# Reading a minibinder's interface with a ClpX-type ZB domain protein

The starting design is a 72-residue minibinder that lays two helices against a ClpX-type ZB domain-containing protein from Aurantimonadaceae.

Target: MSDNPDWRVHLGRHWAEQFQGSPFSFAVGDGWADLLRTVFRRVDAVLDDDERGFFAWSDIKEKFGAVRMTHNGSDHVDAIVDWAEEASKRICDRCGREGRMHTDGGWCRVRCDVCVGL

Starting binder: SEKKYPFNLIWDLVAETREVRRIVFEYLKVIWRYLSAEEMAAIYERVRGMSYDERIAYLERAAAEVRRRNAQ

Structure prediction before any mutation:
Amino acid sequence: MSDNPDWRVHLGRHWAEQFQGSPFSFAVGDGWADLLRTVFRRVDAVLDDDERGFFAWSDIKEKFGAVRMTHNGSDHVDAIVDWAEEASKRICDRCGREGRMHTDGGWCRVRCDVCVGL
Amino acid sequence: SEKKYPFNLIWDLVAETREVRRIVFEYLKVIWRYLSAEEMAAIYERVRGMSYDERIAYLERAAAEVRRRNAQ
């Protein structure tokens, strides 16, 4: 999944209800595809019928090396987002394997030992 | 749905922090559940001219009235 160039389109279509009125835009590296899939699945499990009608992601991006996800949901969604932000700090943003924070070039990125050497 | 746009306009006026979102979220769910897009737009137009604290108080009262109207 993380190596599939179409994963952004696939996730955006599969979870389309969570992007109501928003374009499919994931400003994150391919290595976080499975992380995002997990977030969308967990969020789907906590939305009730009313929330499904209005819930939307407004932004999904990398900031300071971690995933940042902005939404109009409840505290339960906040908890899932907080988990994902912490988890992203240990997931290589290029390949999805275990990684760590790097600050080369004046900004933060999470990379495994293989991807950082590229 | 046609309700999403006016709902998001109201949301943007009141959900500045997680703490405030926790307070107003249930008011906004009641409004979403029972009010039409036109009624939501009317709420938006009413509260956009209010101070922040006045908006929160208005939503609380609006949600309470909507609950009363929909009780048997």
């Amino acid at each position: 999944m993380s190596d599939n160039p179409d994963w952004r389109v696939h996730l955006g279509r599969h979870w389309a209800e969570q992007f109501q009125g928003s374009p499919f835009s994931f400003a994150v590296g391919d290595g976080w595809a499975d992380l995002l899939r997990t977030v969308f699945r967990r969020v789907d499990a906590v939305l009730d019928d009313d929330e499904r009608g209005f819930f939307a992601w407004s932004d999904i991006k990398e900031k300071f090396g971690a995933v940042r996800m902005t939404h109009n949901g409840s505290d339960h969604v906040d908890a899932i987002v907080d988990w994902a932000e912490e988890a992203s700090k240990r997931i290589c943003d290029r390949c999805g394997r275990e990684g760590r924070m790097h600050t080369d070039g004046g900004w933060c990125r999470v990379r495994c030992d293989v991807c950082v050497g590229l | 749905s046609e309700k999403k746009y006016p709902f998001n306009l109201i949301w943007d006026l009141v959900a500045e922090t997680r703490e405030v979102r926790r307070i107003v979220f249930e008011y906004l769910k009641v409004i979403w559940r029972y009010l039409s897009a036109e009624e939501m737009a009317a709420i938006y137009e009413r509260v956009r001219g209010m101070s922040y604290d006045e908006r929160i108080a208005y939503l609380e009262r609006a949600a309470a009235e909507v609950r009363r109207r929909n009780a048997q």

On the binder's first helix, K4, F7 and W11 touch the target's Q20, F54 and N72, respectively. Its second helix presents R18, R21, R22, K29 and R33 to target aspartates, with F25 and W32 resting near the target's F54. All structures and binding effects here are a model's estimates, not measurements.

## 1. R18→T

Is R18→T tolerated without loss of affinity?

Result: No, predicted affinity falls sharply. R18 forms salt bridges with the target's D78 and D82, whereas the variant cannot be placed reliably. Threonine is short and uncharged, so it probably cannot replace those ion pairs.

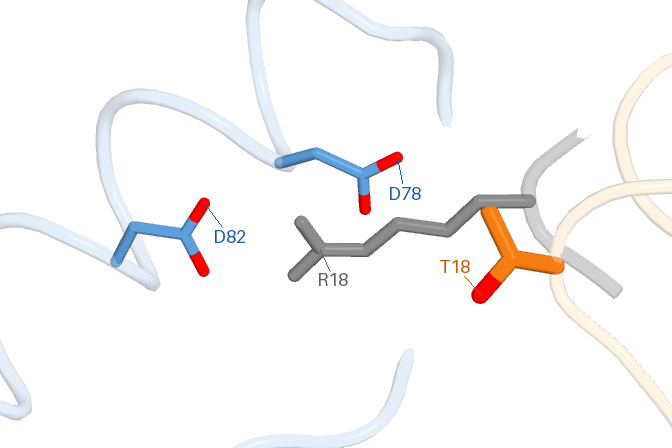
R18→T near target D78 and D82, with the old side chain gray, the new one orange and target residues blue. The close-ups each come from a single predicted structure, whose polar contacts are dashed; some don't hold up in repeat predictions, and the text doesn't count them.

## 2. F25→E

Is F25→E enhancing, neutral or detrimental?

Result: Strongly detrimental to predicted affinity. F25 lies against the target's E51, F54, G73 and S74, and with glutamate no dependable binding arrangement emerges. A negative charge beside E51, replacing a nonpolar ring, is the likely problem.

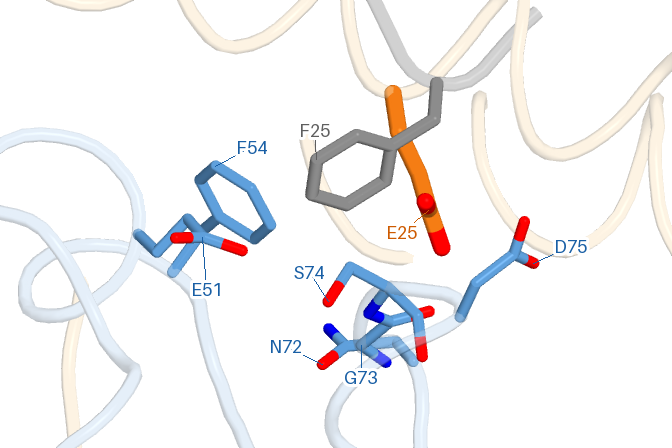
F25→E, overlaid on the earlier pose, with target E51, F54 and N72 to D75.

## 3. R18→N and F25→L

Does combining R18→N with F25→L give the target a stronger partner?

Result: No, a much weaker one is predicted, with uncertain placement. Asparagine lacks the charge that pairs with target D78 and D82, and leucine lacks F25's flat ring. The failure of R18→T makes position 18 a suspect, but neither mutation is isolated.

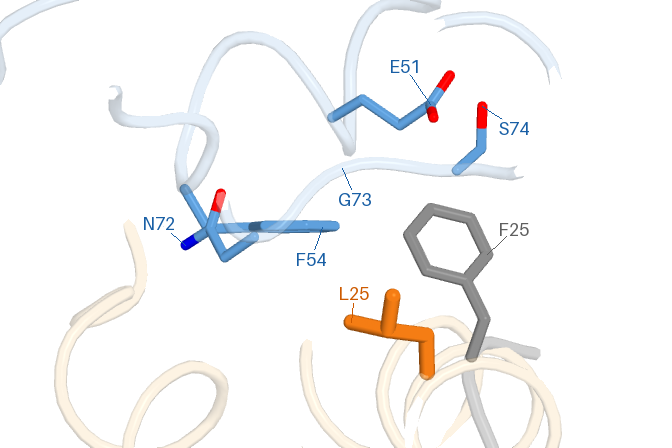
F25→L, overlaid on the earlier pose, with target E51, F54 and N72 to S74.

## 4. R33→G

Should the R33→G variant bind worse than the best design so far?

Result: No, it should bind about as well. R33 forms a salt bridge with the target's D50, while glycine makes no lasting contact. That pair seems dispensable, perhaps because K29 and W32 also touch D50. The starting design stays in place.

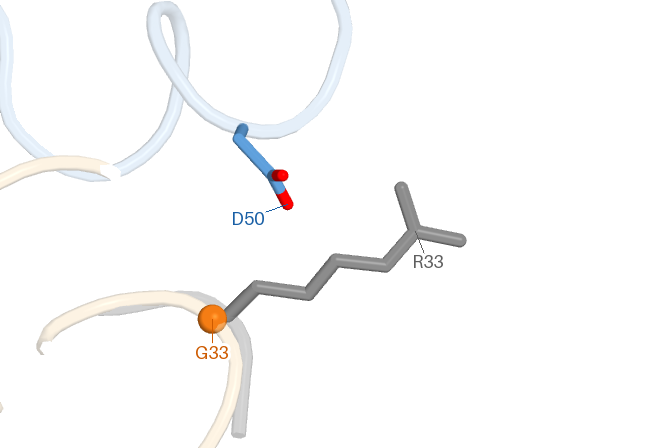
R33→G beside target D50.

## 5. F25→E and R33→K

Are F25→E and R33→K tolerated together?

Result: No, computed affinity drops steeply and the pose is unresolved. Lysine preserves the positive charge that faced target D50, but F25→E is already very damaging alone and could account for the loss.

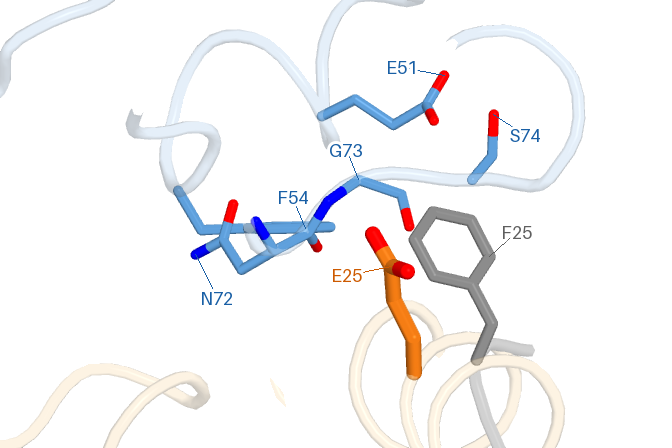
F25→E, overlaid on the earlier pose, with target E51, F54 and N72 to S74.

## 6. F25→I

How would you classify the effect of F25→I?

Result: Neutral in the prediction, so it is not adopted. Isoleucine gives up contact with the target's E51 but still covers F54, G73 and S74. Nonpolar bulk appears sufficient here, even without a ring.

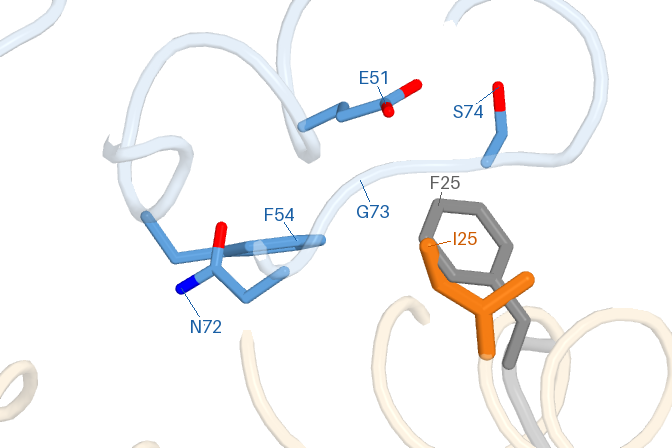
F25→I with target E51, F54 and N72 to S74.

## 7. F7→I

Does the same swap on the first helix, F7→I, make a stronger partner?

Result: No, a far weaker one in the model. Both side chains touch the target's F54, so the contacts alone do not explain the loss. An aromatic ring may fit F54 better than a branched chain does.

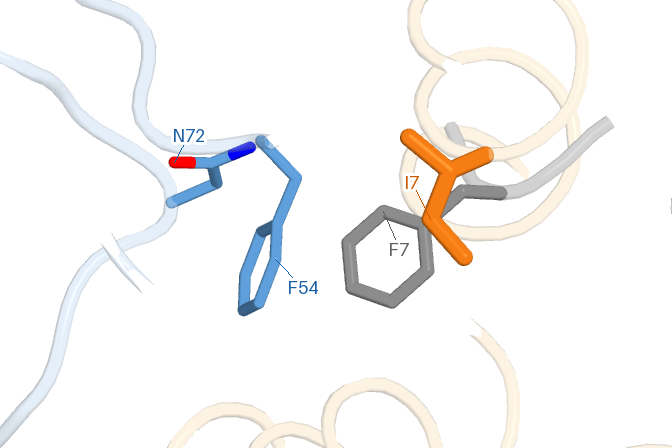
F7→I with target F54 and N72.

## 8. F7→A and F25→Y

Should a variant carrying F7→A and F25→Y bind worse?

Result: Yes, it is expected to bind much worse, and its position is unclear. Both original rings touch target F54. Alanine removes one and tyrosine adds a hydroxyl to the other. Position 7 has already proved sensitive, so tyrosine cannot be judged separately.

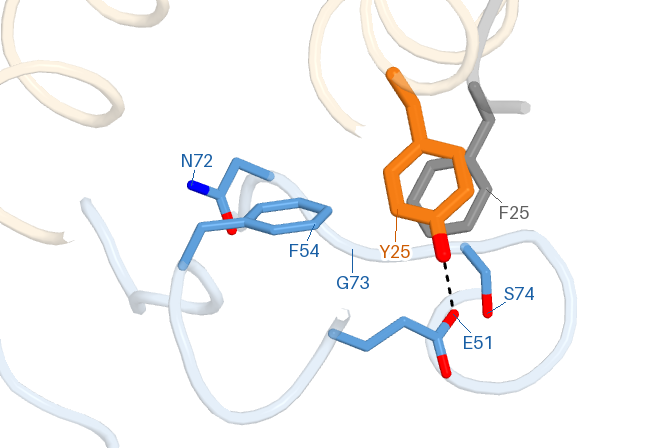
F25→Y with target E51, F54 and N72 to S74.

## 9. R21→H and R33→H

Does affinity survive R21→H together with R33→H?

Result: No, the predicted loss is large, with no trustworthy pose. The arginines pair with target D78 and D50, respectively, and histidine is shorter and mostly uncharged. Since position 33 tolerates glycine, R21→H is the likelier cause, though it is not tested alone.

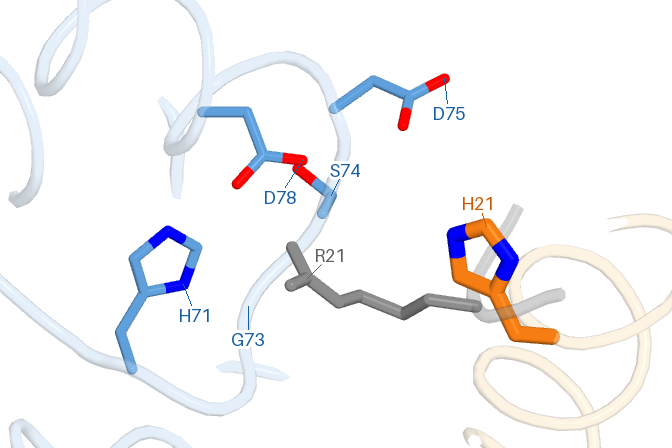
R21→H, overlaid on the earlier pose, with target H71, G73, S74, D75 and D78.

## 10. K29→L

Does K29→L enhance affinity, harm it or leave it alone?

Result: It badly harms modelled affinity, and the variant finds no clear seat. K29 forms a salt bridge with the target's D48 and lies along D50 and E51. Leucine offers this acidic cluster no countercharge, which plausibly explains the drop.

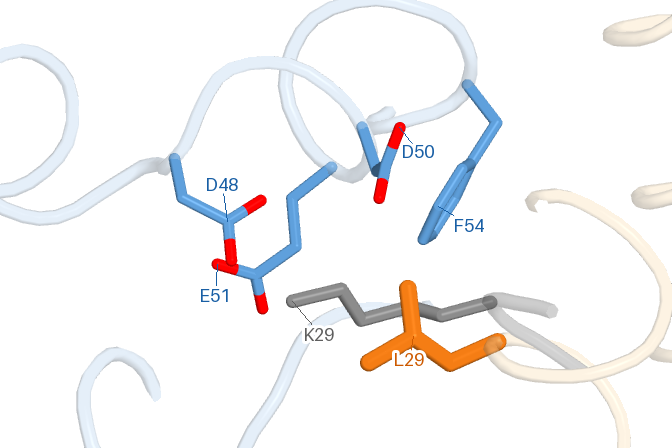
K29→L with target D48, D50, E51 and F54.

## 11. W11→Q and R33→Y

Would W11→Q with R33→Y give the target a stronger partner?

Result: No, the prediction is much weaker binding and a doubtful pose. Glutamine lacks the broad ring that W11 rests on target N72, and tyrosine cannot form R33's salt bridge with target D50. The tolerance of R33→G points toward W11, although added bulk at 33 could also matter.

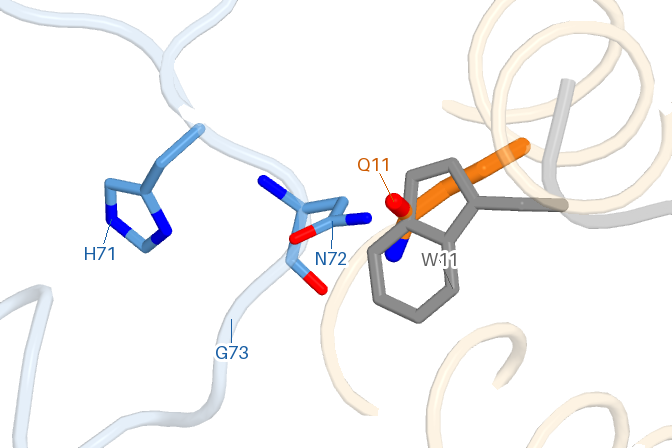
W11→Q with target H71, N72 and G73.

## 12. W32→L

Should the W32→L variant bind worse?

Result: Yes, it should bind far worse, and the model cannot dock it convincingly. W32 covers the target's D50, G53 and F54 and hydrogen-bonds to the D50 backbone. Leucine supplies neither a flat surface nor a side-chain donor, and this variant cannot tell us which matters.

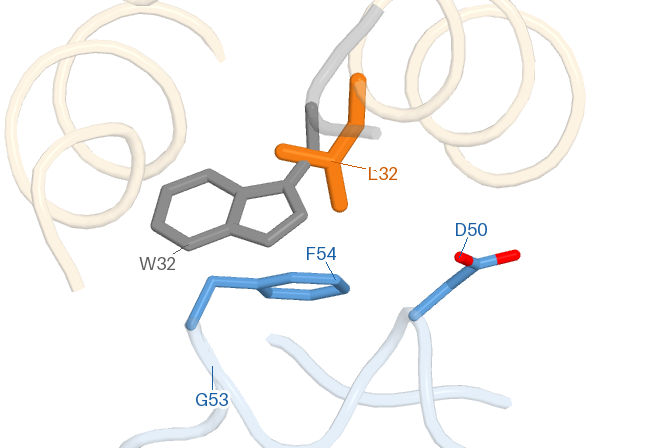
W32→L with target D50, G53 and F54.

## 13. D12→N

Is D12→N, on the first helix, tolerated?

Result: Yes, and predicted affinity even improves. Neither residue steadily touches the target, and the binder's K29 loses its packing against target E51, so contacts do not explain the gain. Removing a negative charge may ease the approach to an acidic surface. This variant becomes the best design so far, and N12 is carried forward.

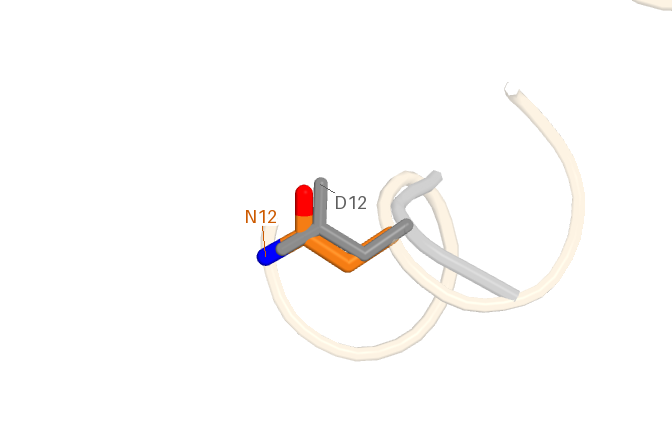
D12→N, with no target residue near enough to draw.

## 14. F7→M

Is F7→M enhancing, neutral or detrimental?

Result: Detrimental, by prediction. Methionine still touches the target's F54, while the binder's R22 shifts its salt bridge from target D75 to D78. As with isoleucine, keeping the contact is not enough, which suggests that the ring's shape matters.

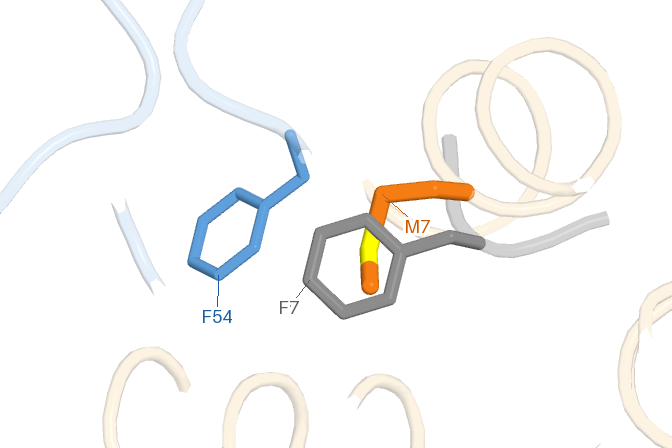
F7→M beside target F54.

## 15. R18→W and R33→Y

Do R18→W and R33→Y together make a stronger partner?

Result: No, a far weaker one is expected, without a settled pose. Aromatic rings replace the charges that paired with target D78, D82 and D50. The loss fits the earlier mutations at position 18, but tyrosine's share is unknown.

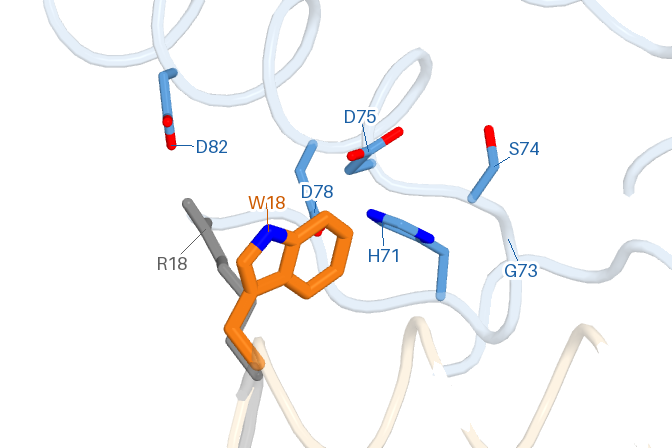
R18→W, overlaid on the earlier pose, with target H71, G73, S74, D75, D78 and D82.

## 16. K4→A and W32→F

Should the variant with K4→A and W32→F bind worse than the best design so far?

Result: No, it should bind better. A4 keeps the contact with target Q20 and also touches F54. F32 still covers target D50, G53 and F54 but gives up the hydrogen bond, suggesting that leucine's problem was the missing ring.

Elsewhere, the binder's S1 gains backbone hydrogen bonds to target Q20 and G53, while K29 loses a contact with target F54. The smaller alanine may let the binder's N-terminus settle closer, but neither mutation can take the credit alone. Both are carried forward.

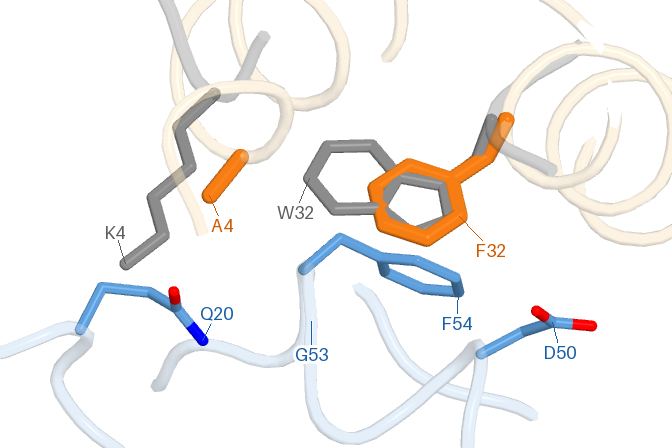
W32→F and K4→A with target Q20, D50, G53 and F54.

## 17. Y5→R and F25→H

Are Y5→R and F25→H tolerated together?

Result: Yes, with predicted affinity about unchanged, so neither is adopted. Position 5, on the first helix, has no persistent target contact before or after. Histidine retains F25's contacts with target E51, F54, G73 and S74, so a polar ring seems acceptable here, at least alongside R5.

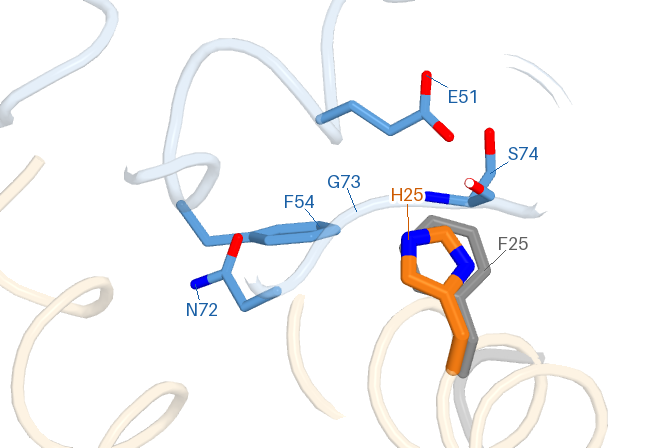
F25→H with target E51, F54 and N72 to S74.

## What this target wants

The best design overall is variant 16, carrying K4→A, D12→N and W32→F. It is predicted to bind far better than the start, with a confidently modelled interface.

Final binder: SEKAYPFNLIWNLVAETREVRRIVFEYLKVIFRYLSAEEMAAIYERVRGMSYDERIAYLERAAAEVRRRNAQ

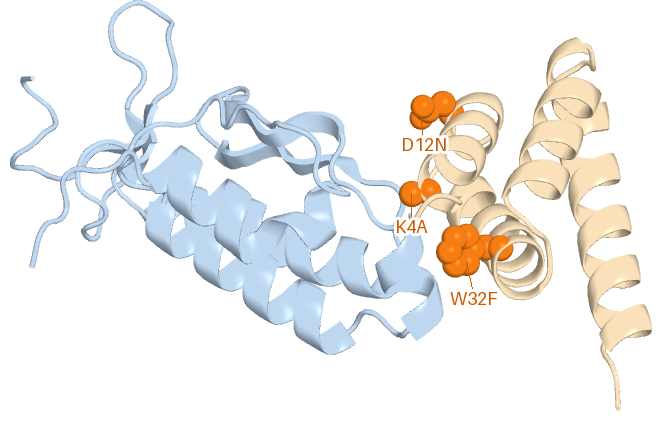
The final complex, with the target pale blue, the binder pale orange and side chains that differ from the start as orange spheres.

The predictions favor long, positive side chains facing the target's acidic residues. The clearest cases are the binder's R18, against D78 and D82, and K29, against D48, D50 and E51. R21 probably matters too, R22 is never mutated, and R33 appears optional.

Around the target's F54, they favor phenylalanine at binder position 7 and an aromatic ring at 32. Position 25 accepts phenylalanine, isoleucine and apparently histidine. Retaining W11 against target N72 is prudent. Near the binder's N-terminus, the predictions favor asparagine over aspartate at 12, and alanine at 4 when paired with F32.

The changes to avoid are removing the charge at 18 or 29, placing glutamate at 25, and trading the rings at 7 or 32 for aliphatic side chains.